User: The target is a putative helicase from a viral metagenome, possibly just one domain of it.

Target sequence: MRGIVVSPRAYKPTQMPRMWDEEMAVNHSIEAEEGVLGCLLLDWMQAEPEKVTRVMVSLKPKHFYREKNRWVYDACQALYKGGHPIDQVTVTHELEKQGKLEAVGGAAYLSHILSISTVPLNVEHYARIIRDCYNERRNGH

Starting minibinder sequence: MSERKEREARRMLREVEERQRDRLSPEDMAAFRRVFEDLFALAAAGDAAPPEERLRVFAEAQRLIRRLRRRYGRANVQDLAEVFKFLARA

Predicted complex (target, then binder):
């Protein structure tokens, strides 16, 4: 994937910092990726089933920019499709079964994601950001 | 599911029913018990349970816990959620 999304730089305002253009042209968000994963890992009993279903249907592993996040999300999808709960324990076992646990940085990576997760109600918002960034990287549909 | 886990799940159910006797309505307690039995059956079936059935039961459990949290307060029904989580991890 190319780095920075090529977007129209229609103007250069006299007083506006250059980061306005870069902020509007974001082609990935690690915060959103960790946010979705944290929401899924935190406590599946807290999740609203309809929201989880909408996320699992619309968000694919390929949408994630960071490879280890793709693998974690793929494990979440495998568990969901098999009708199993999604949490730190089950995802760790699924990653181990798939041979990916060490590659994502072990269980410590999942603990990191959980340690920064504070807002499970935002899962659909984060998922939208991830998809939008993916679409910008693909330069359209 | 092991015989030991079955006994522990039943013990957890009895303890929660006792703690919640004066809080939960009879209708809510009956609803909790029905979902408990469904989760228990999934745990006993293990991998033999169809994924579609597992998803249906988990969704029922999630919806019930959310409703109970709204009605009684999150802290007051956390023990109910822990029983469901114990069974779901079969």
């Amino acid at each position: 994937m190319r780095g920075i999304v090529v977007s129209p730089r229609a103007y250069k305002p006299t007083q506006m910092p250059r980061m306005w253009d870069e902020e509007m042209a974001v082609n990935h968000s690690i915060e959103a990726e960790e946010g979705v994963l944290g929401c899924l890992l935190l406590d599946w009993m807290q999740a609203e089933p309809e929201k989880v279903t909408r996320v699992m249907v619309s968000l694919k592993p390929k949408h994630f920019y960071r490879e280890k996040n793709r693998w974690v999300y793929d494990a979440c999808q495998a568990l969901y499709k098999g009708g199993h709960p999604i949490d730190q324990v089950t995802v760790t076992h699924e990653l181990e079964k798939q041979g990916k646990l060490e590659a994502v940085g072990g269980a410590a990576y999942l603990s990191h994601i959980l340690s920064i997760s504070t807002v499970p109600l935002n899962v659909e918002h984060y998922a939208r950001i991830i998809r939008d960034c993916y679409n910008e990287r693909r330069n359209g549909h | 599911m092991s015989e030991r886990k079955e006994r522990e799940a039943r013990r957890m159910l009895r303890e929660v029913e006792e703690r919640q006797r004066d809080r939960l309505s009879p209708e809510d307690m009956a609803a909790f018990r029905r979902v408990f039995e469904d989760l228990f059956a999934l745990a006993a079936a293990g991998d033999a349970a169809p994924p579609e059935e597992r998803l249906r039961v988990f969704a029922e459990a999630q919806r019930l816990i959310r409703r109970l949290r709204r009605r009684y307060g999150r802290a007051n029904v956390q023990d109910l959620a822990e029983v469901f989580k114990f069974l779901a991890r079969a």

Expert: All structures and outcomes here come from computational prediction, and none is measured in an experiment.

User: The first trial is F58Y, in the binder's third helix. The starting design has no reliable pose, so Phe58 has no known contacts. What happens?

Expert: The replacement is predicted to be helpful, and the variant becomes the parent sequence. A defined complex appears, with Tyr58 against the target's Trp44 and Pro85. Tyrosine keeps the aromatic ring and adds a hydroxyl, which may suit a partly exposed site, though no hydrogen bond explains the gain.

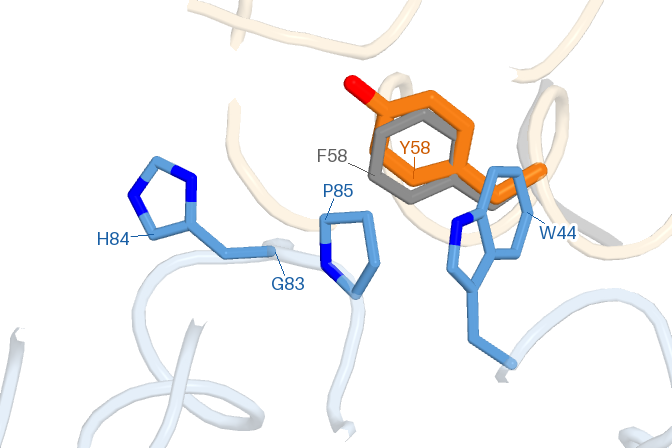
F58Y near the target's Trp44, Gly83, His84 and Pro85, with the old side chain gray, the new one orange and target residues blue. Throughout, dashed lines are the polar contacts of just the one model drawn; a bond that most other predictions lack is treated as absent in the text.

User: What about P51N with R54G? In the same helix, Pro51 rests on the target's Gly82, while Arg54 hydrogen-bonds to His84 and to the backbone of Gly83, which it also lies against.

Expert: This variant ranks much lower and has no dependable pose. Glycine removes the side chain that reaches the target's loop, and it tends to loosen helices. Losing the rigid proline could matter too, but the two effects cannot be separated.

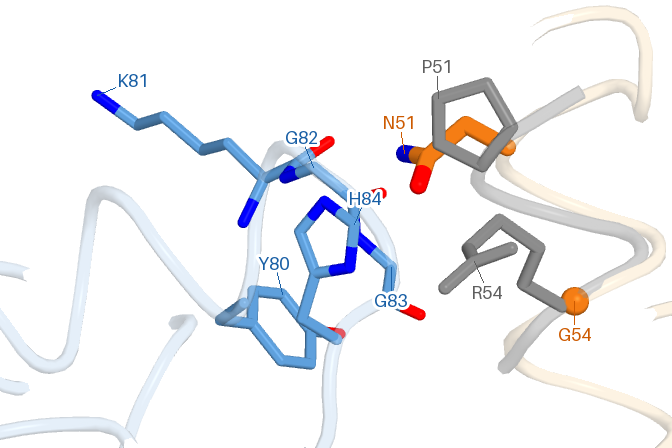
P51N and R54G laid onto the parent's pose, beside target residues Tyr80 through His84.

User: Next come F84K and K85I, in the fourth helix. Phe84 touches the target's Met45. Lys85 lies along its Trp44 and Met45 and forms a salt bridge with its Asp43.

Expert: The pair is predicted to be very harmful, and the binder can no longer be placed with confidence. It puts a charge beside a nonpolar methionine and removes the charge that pairs with an aspartate. Either mismatch could be responsible.

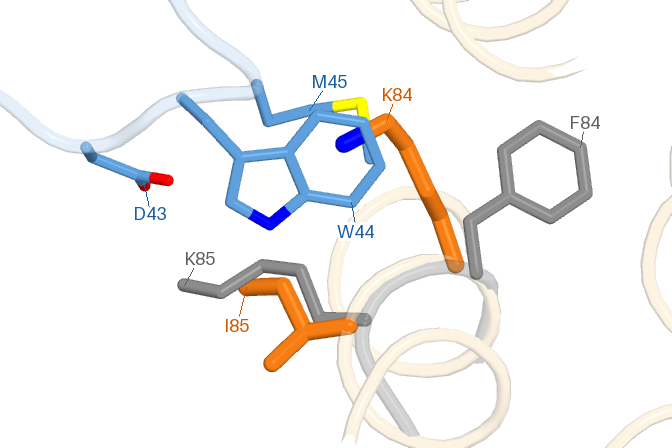
F84K and K85I laid onto the parent's pose, near the target's Asp43, Trp44 and Met45.

User: How does R54K fare alone? Arg54 is the binder residue that hydrogen-bonds to the target's Gly83 backbone and His84.

Expert: Predicted affinity decreases sharply, and the pose becomes uncertain. Lysine keeps the positive charge, so charge alone is evidently not enough. The loop probably needs arginine's longer reach and its flat guanidinium group, which donates hydrogen bonds in several directions.

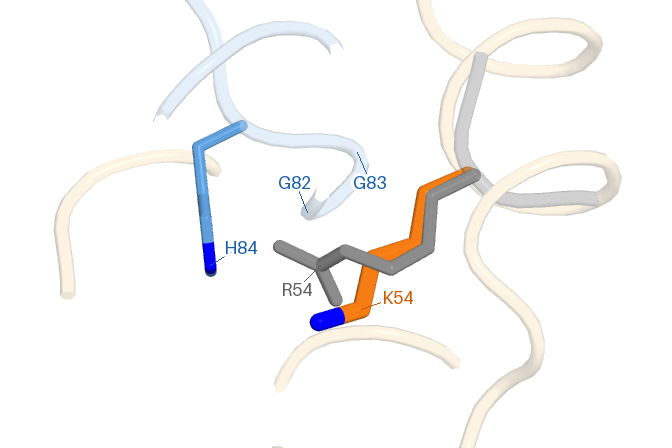
R54K beside the target's Gly82, Gly83 and His84.

User: And R63E? Arg63, in the binder's third helix, forms a salt bridge with the target's Glu50.

Expert: The modelled interaction gets far weaker, with no trustworthy pose. Reversing the charge likely turns attraction into repulsion, especially as the target's Glu48 is also in this region.

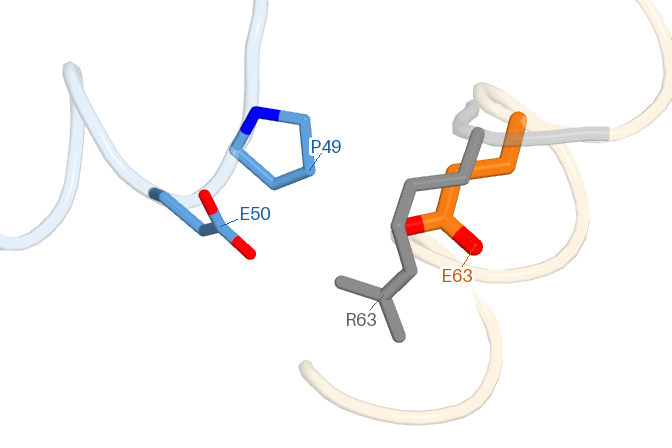
R63E near the target's Pro49 and Glu50.

User: The next trial combines F40Y and I65M. Phe40, in the second helix, has no consistent contact with the target. Ile65, in the third, touches the target's Met45.

Expert: This one ranks higher and is the new parent sequence. Tyr40 makes no lasting contact either, while Met65 stays on the target's Met45. The binder's Ala61 now meets Met45 too, and its Arg69 reaches the target's Gln46 as its Arg74 lets go. Flexible, unbranched methionine may fit this patch more easily than isoleucine, but Tyr40 could be contributing from within the binder.

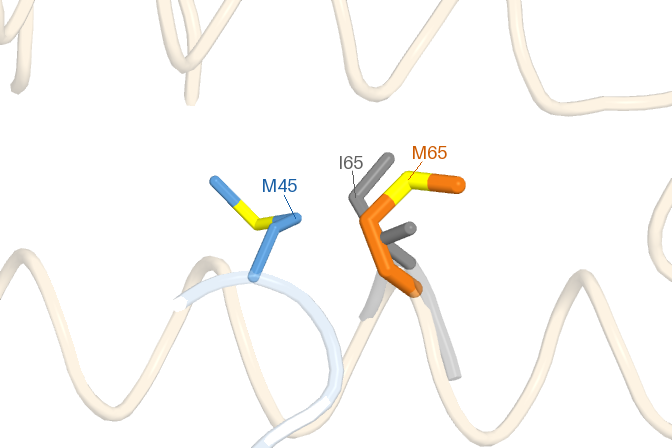
I65M against the target's Met45.

User: What does R63E do in this new parent sequence? Here the binder's Arg63 lies against the target's Pro49 as well as pairing with Glu50.

Expert: It is again predicted to destabilize the complex severely, and no clear pose remains. The changes at binder positions 40 and 65 do not make up for it, which strengthens the inference that an acid is unwelcome opposite the target's Glu50.

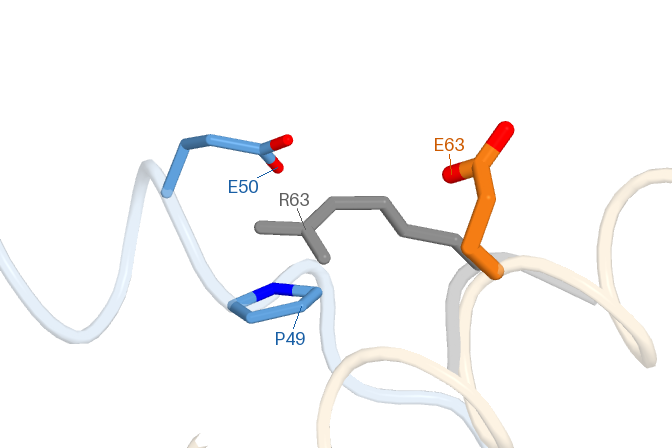
R63E facing the target's Pro49 and Glu50.

User: Now L55R with Q78V. Leu55, in the third helix, sits against the target's Tyr80 and Gly83. Gln78, in the fourth, only grazes the target's Asp43.

Expert: Predicted affinity increases greatly, and both replacements carry forward. Arg55 keeps leucine's contacts and adds hydrogen bonds to the backbone of the target's Tyr80 and Lys81. Val78 has no persistent contact. Elsewhere, the binder's Arg54 loses its hydrogen bond to Gly83, its Tyr58 leaves His84, and its Ala61 leaves Met45.

The target's Tyr80 and Lys81 lie near the end of a helix, where free backbone carbonyls welcome a positive hydrogen-bond donor. That makes Arg55 a plausible source of the gain, although it is not tested without Val78.

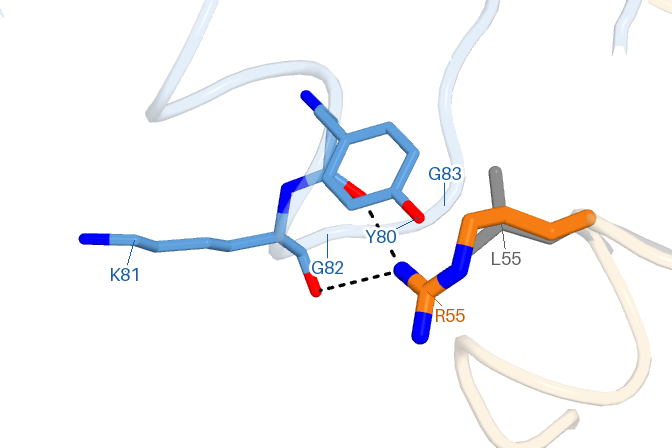
L55R beside the target's Tyr80, Lys81, Gly82 and Gly83.

User: What if R63E comes with F84R? The binder's Arg63 still meets the target's Pro49 and Glu50, and its Phe84 touches Met45.

Expert: The variant ranks far below the parent sequence and lacks a credible pose. R63E is already very damaging alone in earlier predictions, so this says little about arginine at binder position 84, except that it does not rescue the design.

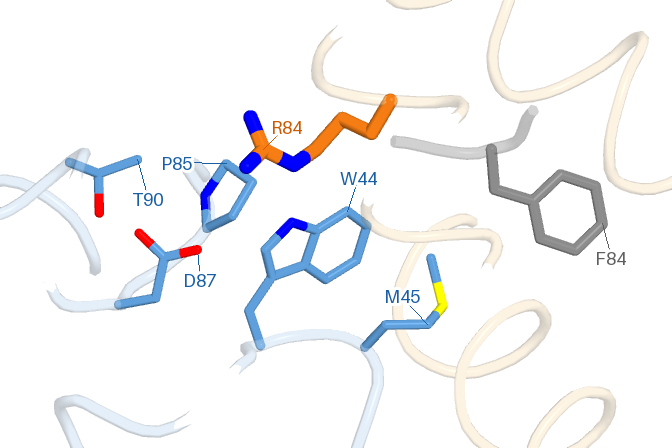
F84R laid onto the parent's pose, near the target's Trp44, Met45, Pro85, Asp87 and Thr90.

User: How about F84L and K85L? Phe84 contacts the target's Met45, and Lys85 spans its Trp44 and Met45 while pairing with Asp43.

Expert: Together they are predicted to be strongly harmful, leaving the binding mode unresolved. Both positions now have nonpolar side chains, so being hydrophobic does not appear to suffice. The smaller residue at 84, the missing positive charge at 85, or both could explain the result.

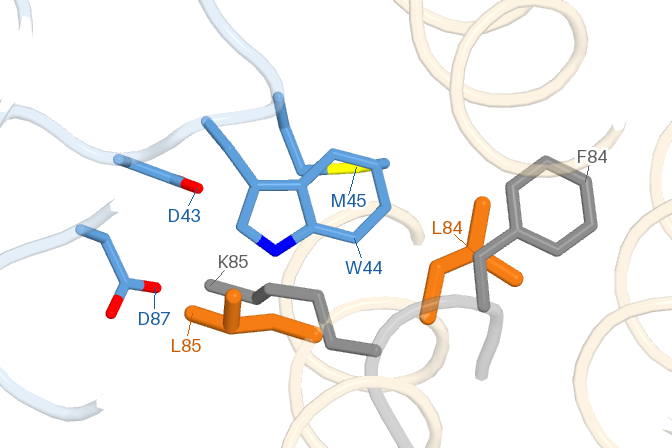
F84L and K85L near the target's Asp43, Trp44, Met45 and Asp87.

User: Next is R69I, in the binder's third helix. Arg69 hydrogen-bonds to the backbone of the target's Met45 and leans on its Gln46.

Expert: The modelled interaction gets much weaker. There is still a defined pose, and Ile69 still touches the target's Gln46, but the backbone hydrogen bond is gone. Isoleucine's side chain cannot donate one, which suggests that packing alone is too little here.

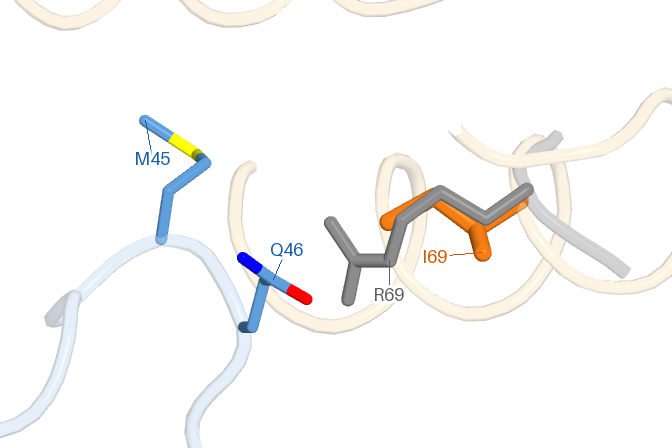
R69I next to the target's Met45 and Gln46.

User: What does R54Q do? In the current parent sequence, Arg54 hydrogen-bonds to the backbone of the target's Gly82 and lies against Gly83.

Expert: It is predicted to destabilize the complex greatly, and the placement becomes unreliable. Glutamine can donate hydrogen bonds, but it is shorter and neutral. Taken with the lysine result, this suggests that the target's loop favors arginine's combination of length, charge and shape.

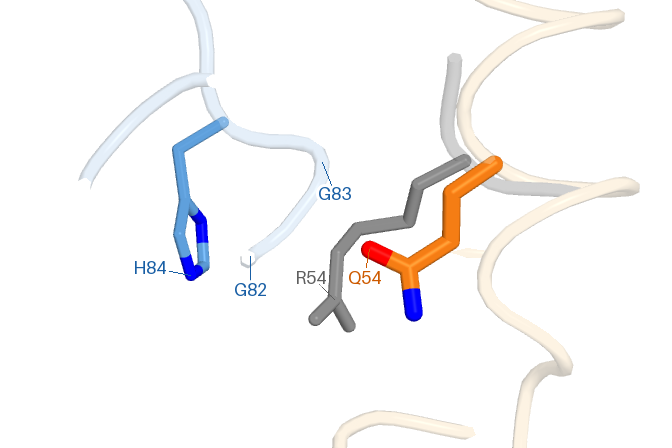
R54Q laid onto the parent's pose, beside the target's Gly82, Gly83 and His84.

User: And L39V with A59Q? Leu39, in the second helix, makes no regular contact with the target. Ala59, in the third, touches the target's Pro49.

Expert: The pair is predicted to be helpful and joins the parent sequence. Val39 has no regular contact either. Gln59 keeps the contact with the target's Pro49 and adds a hydrogen bond to Thr53. The binder's Arg66 also gains a salt bridge with Glu50, and its Ala81 meets Met45, while its Gln62 loses touch with Met45. Glutamine's reach to a polar partner may explain the improvement, though the credit cannot be divided between the two replacements.

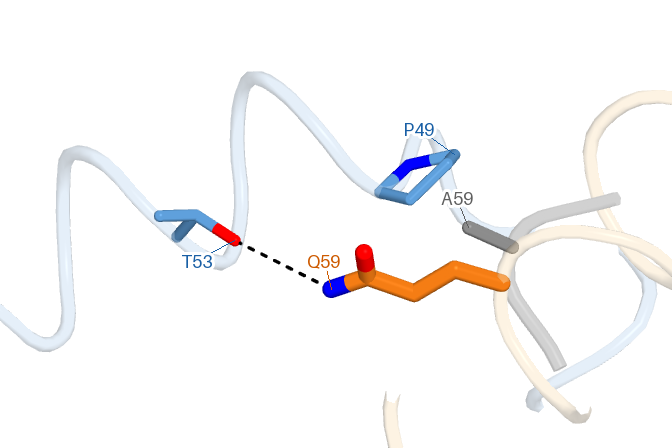
A59Q beside the target's Pro49 and Thr53.

User: Consider Q62R and K85D. Gln62, in the third helix, contacts the target's Trp44 and Pro49 and hydrogen-bonds to the Trp44 backbone. Lys85 runs along the target's Asp43, Trp44 and Met45, with a salt bridge to Asp43.

Expert: Predicted affinity decreases steeply, and no convincing pose emerges. The binder's Asp85 would face the like-charged Asp43, and arginine may be too bulky for the space Gln62 occupies. Either or both could be at fault.

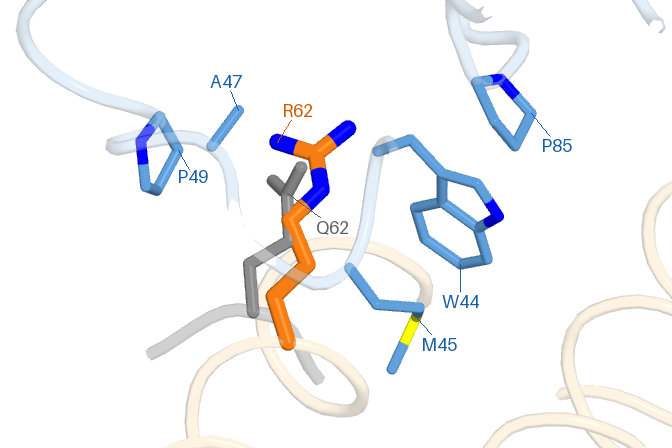
Q62R near the target's Trp44, Met45, Ala47, Pro49 and Pro85.

User: What about P51Q with Y58L? The binder's Pro51 touches the target's Gly82, and its Tyr58 rests against Trp44 and Pro85.

Expert: This design ranks much lower, with its position on the target in doubt. Leucine lacks the flat ring that fits against tryptophan and proline, which is one likely cost. Pro51 changes at the same time, so its share is unknown.

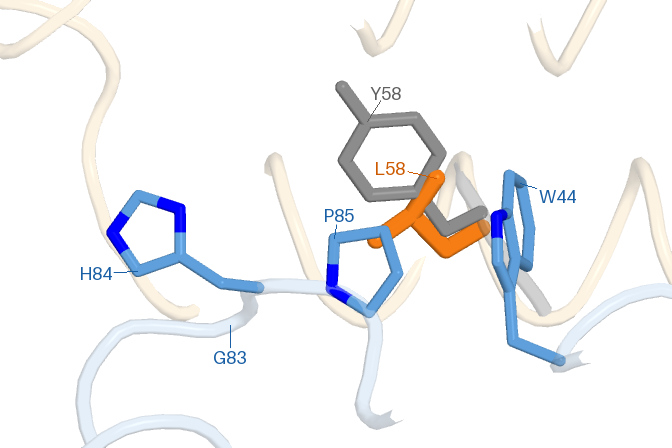
Y58L laid onto the parent's pose, near the target's Trp44, Gly83, His84 and Pro85.

User: And R69E with K85R? Arg69 hydrogen-bonds to the target's Met45 backbone and touches Gln46. Lys85 pairs with the target's Asp43 and lies along Trp44 and Met45.

Expert: The modelled interaction gets far weaker, although a pose survives. Glu69 hydrogen-bonds to the target's Gln46 but not to the Met45 backbone. Arg85 keeps the salt bridge and the Met45 contact but leaves Trp44, which the binder's Phe84 now touches. The binder's Arg66 trades its salt bridge with Glu50 for a hydrogen bond to the Ala47 backbone. Losing the backbone bond at position 69 fits the R69I result, but K85R may contribute too.

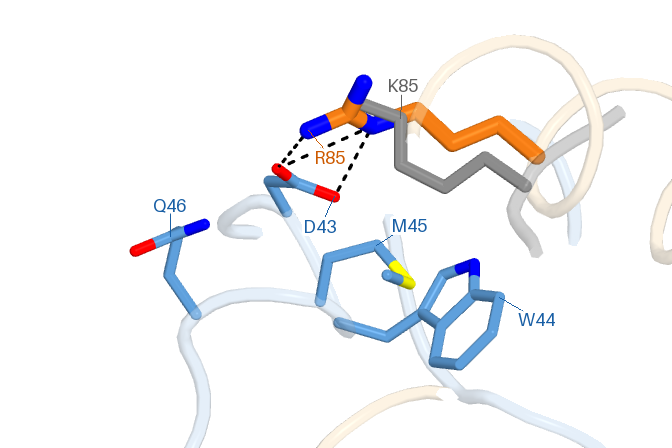
K85R beside the target's Asp43, Trp44, Met45 and Gln46.

User: Which design is best overall?

Expert: It is the parent sequence carrying L39V, F40Y, L55R, F58Y, A59Q, I65M and Q78V. It ranks far higher than the start and has a confidently predicted interface.

Its sequence is: MSERKEREARRMLREVEERQRDRLSPEDMAAFRRVFEDVYALAAAGDAAPPEERRRVYQEAQRLMRRLRRRYGRANVVDLAEVFKFLARA

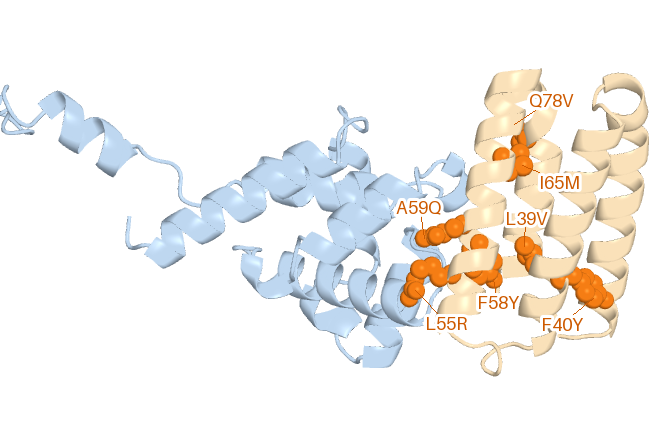
The whole final complex, with the target pale blue, the binder pale orange and side chains that differ from the start as orange spheres.

User: What does this target want from a binder?

Expert: The predictions favor a third helix that lays arginines against the target's exposed backbone and acidic side chains. Binder Arg54 and Arg55 engage the backbone from Tyr80 to Gly82, Arg69 reaches that of Met45, Arg63 pairs with Glu50, and Arg66 pairs with Glu48 and Glu50. Single replacements give the clearest support to arginine at 54, 63 and 69.

Around the target's Trp44 and Met45, the predictions favor close packing. Binder Tyr58 and Ala88 meet Trp44, while Met65, Ala81 and Phe84 gather on Met45. Lys85 touches both and pairs with Asp43. Glutamines at binder positions 59 and 62 lie against the target's Pro49 while making hydrogen bonds, and Pro51 sits on its Gly82.

They argue against an acid at binder position 63, lysine or glutamine at 54, and a side chain at 69 that cannot donate a hydrogen bond. Keeping Pro51, Gln62, Phe84, Lys85 and the ring at 58 also looks prudent, though that evidence comes only from paired replacements.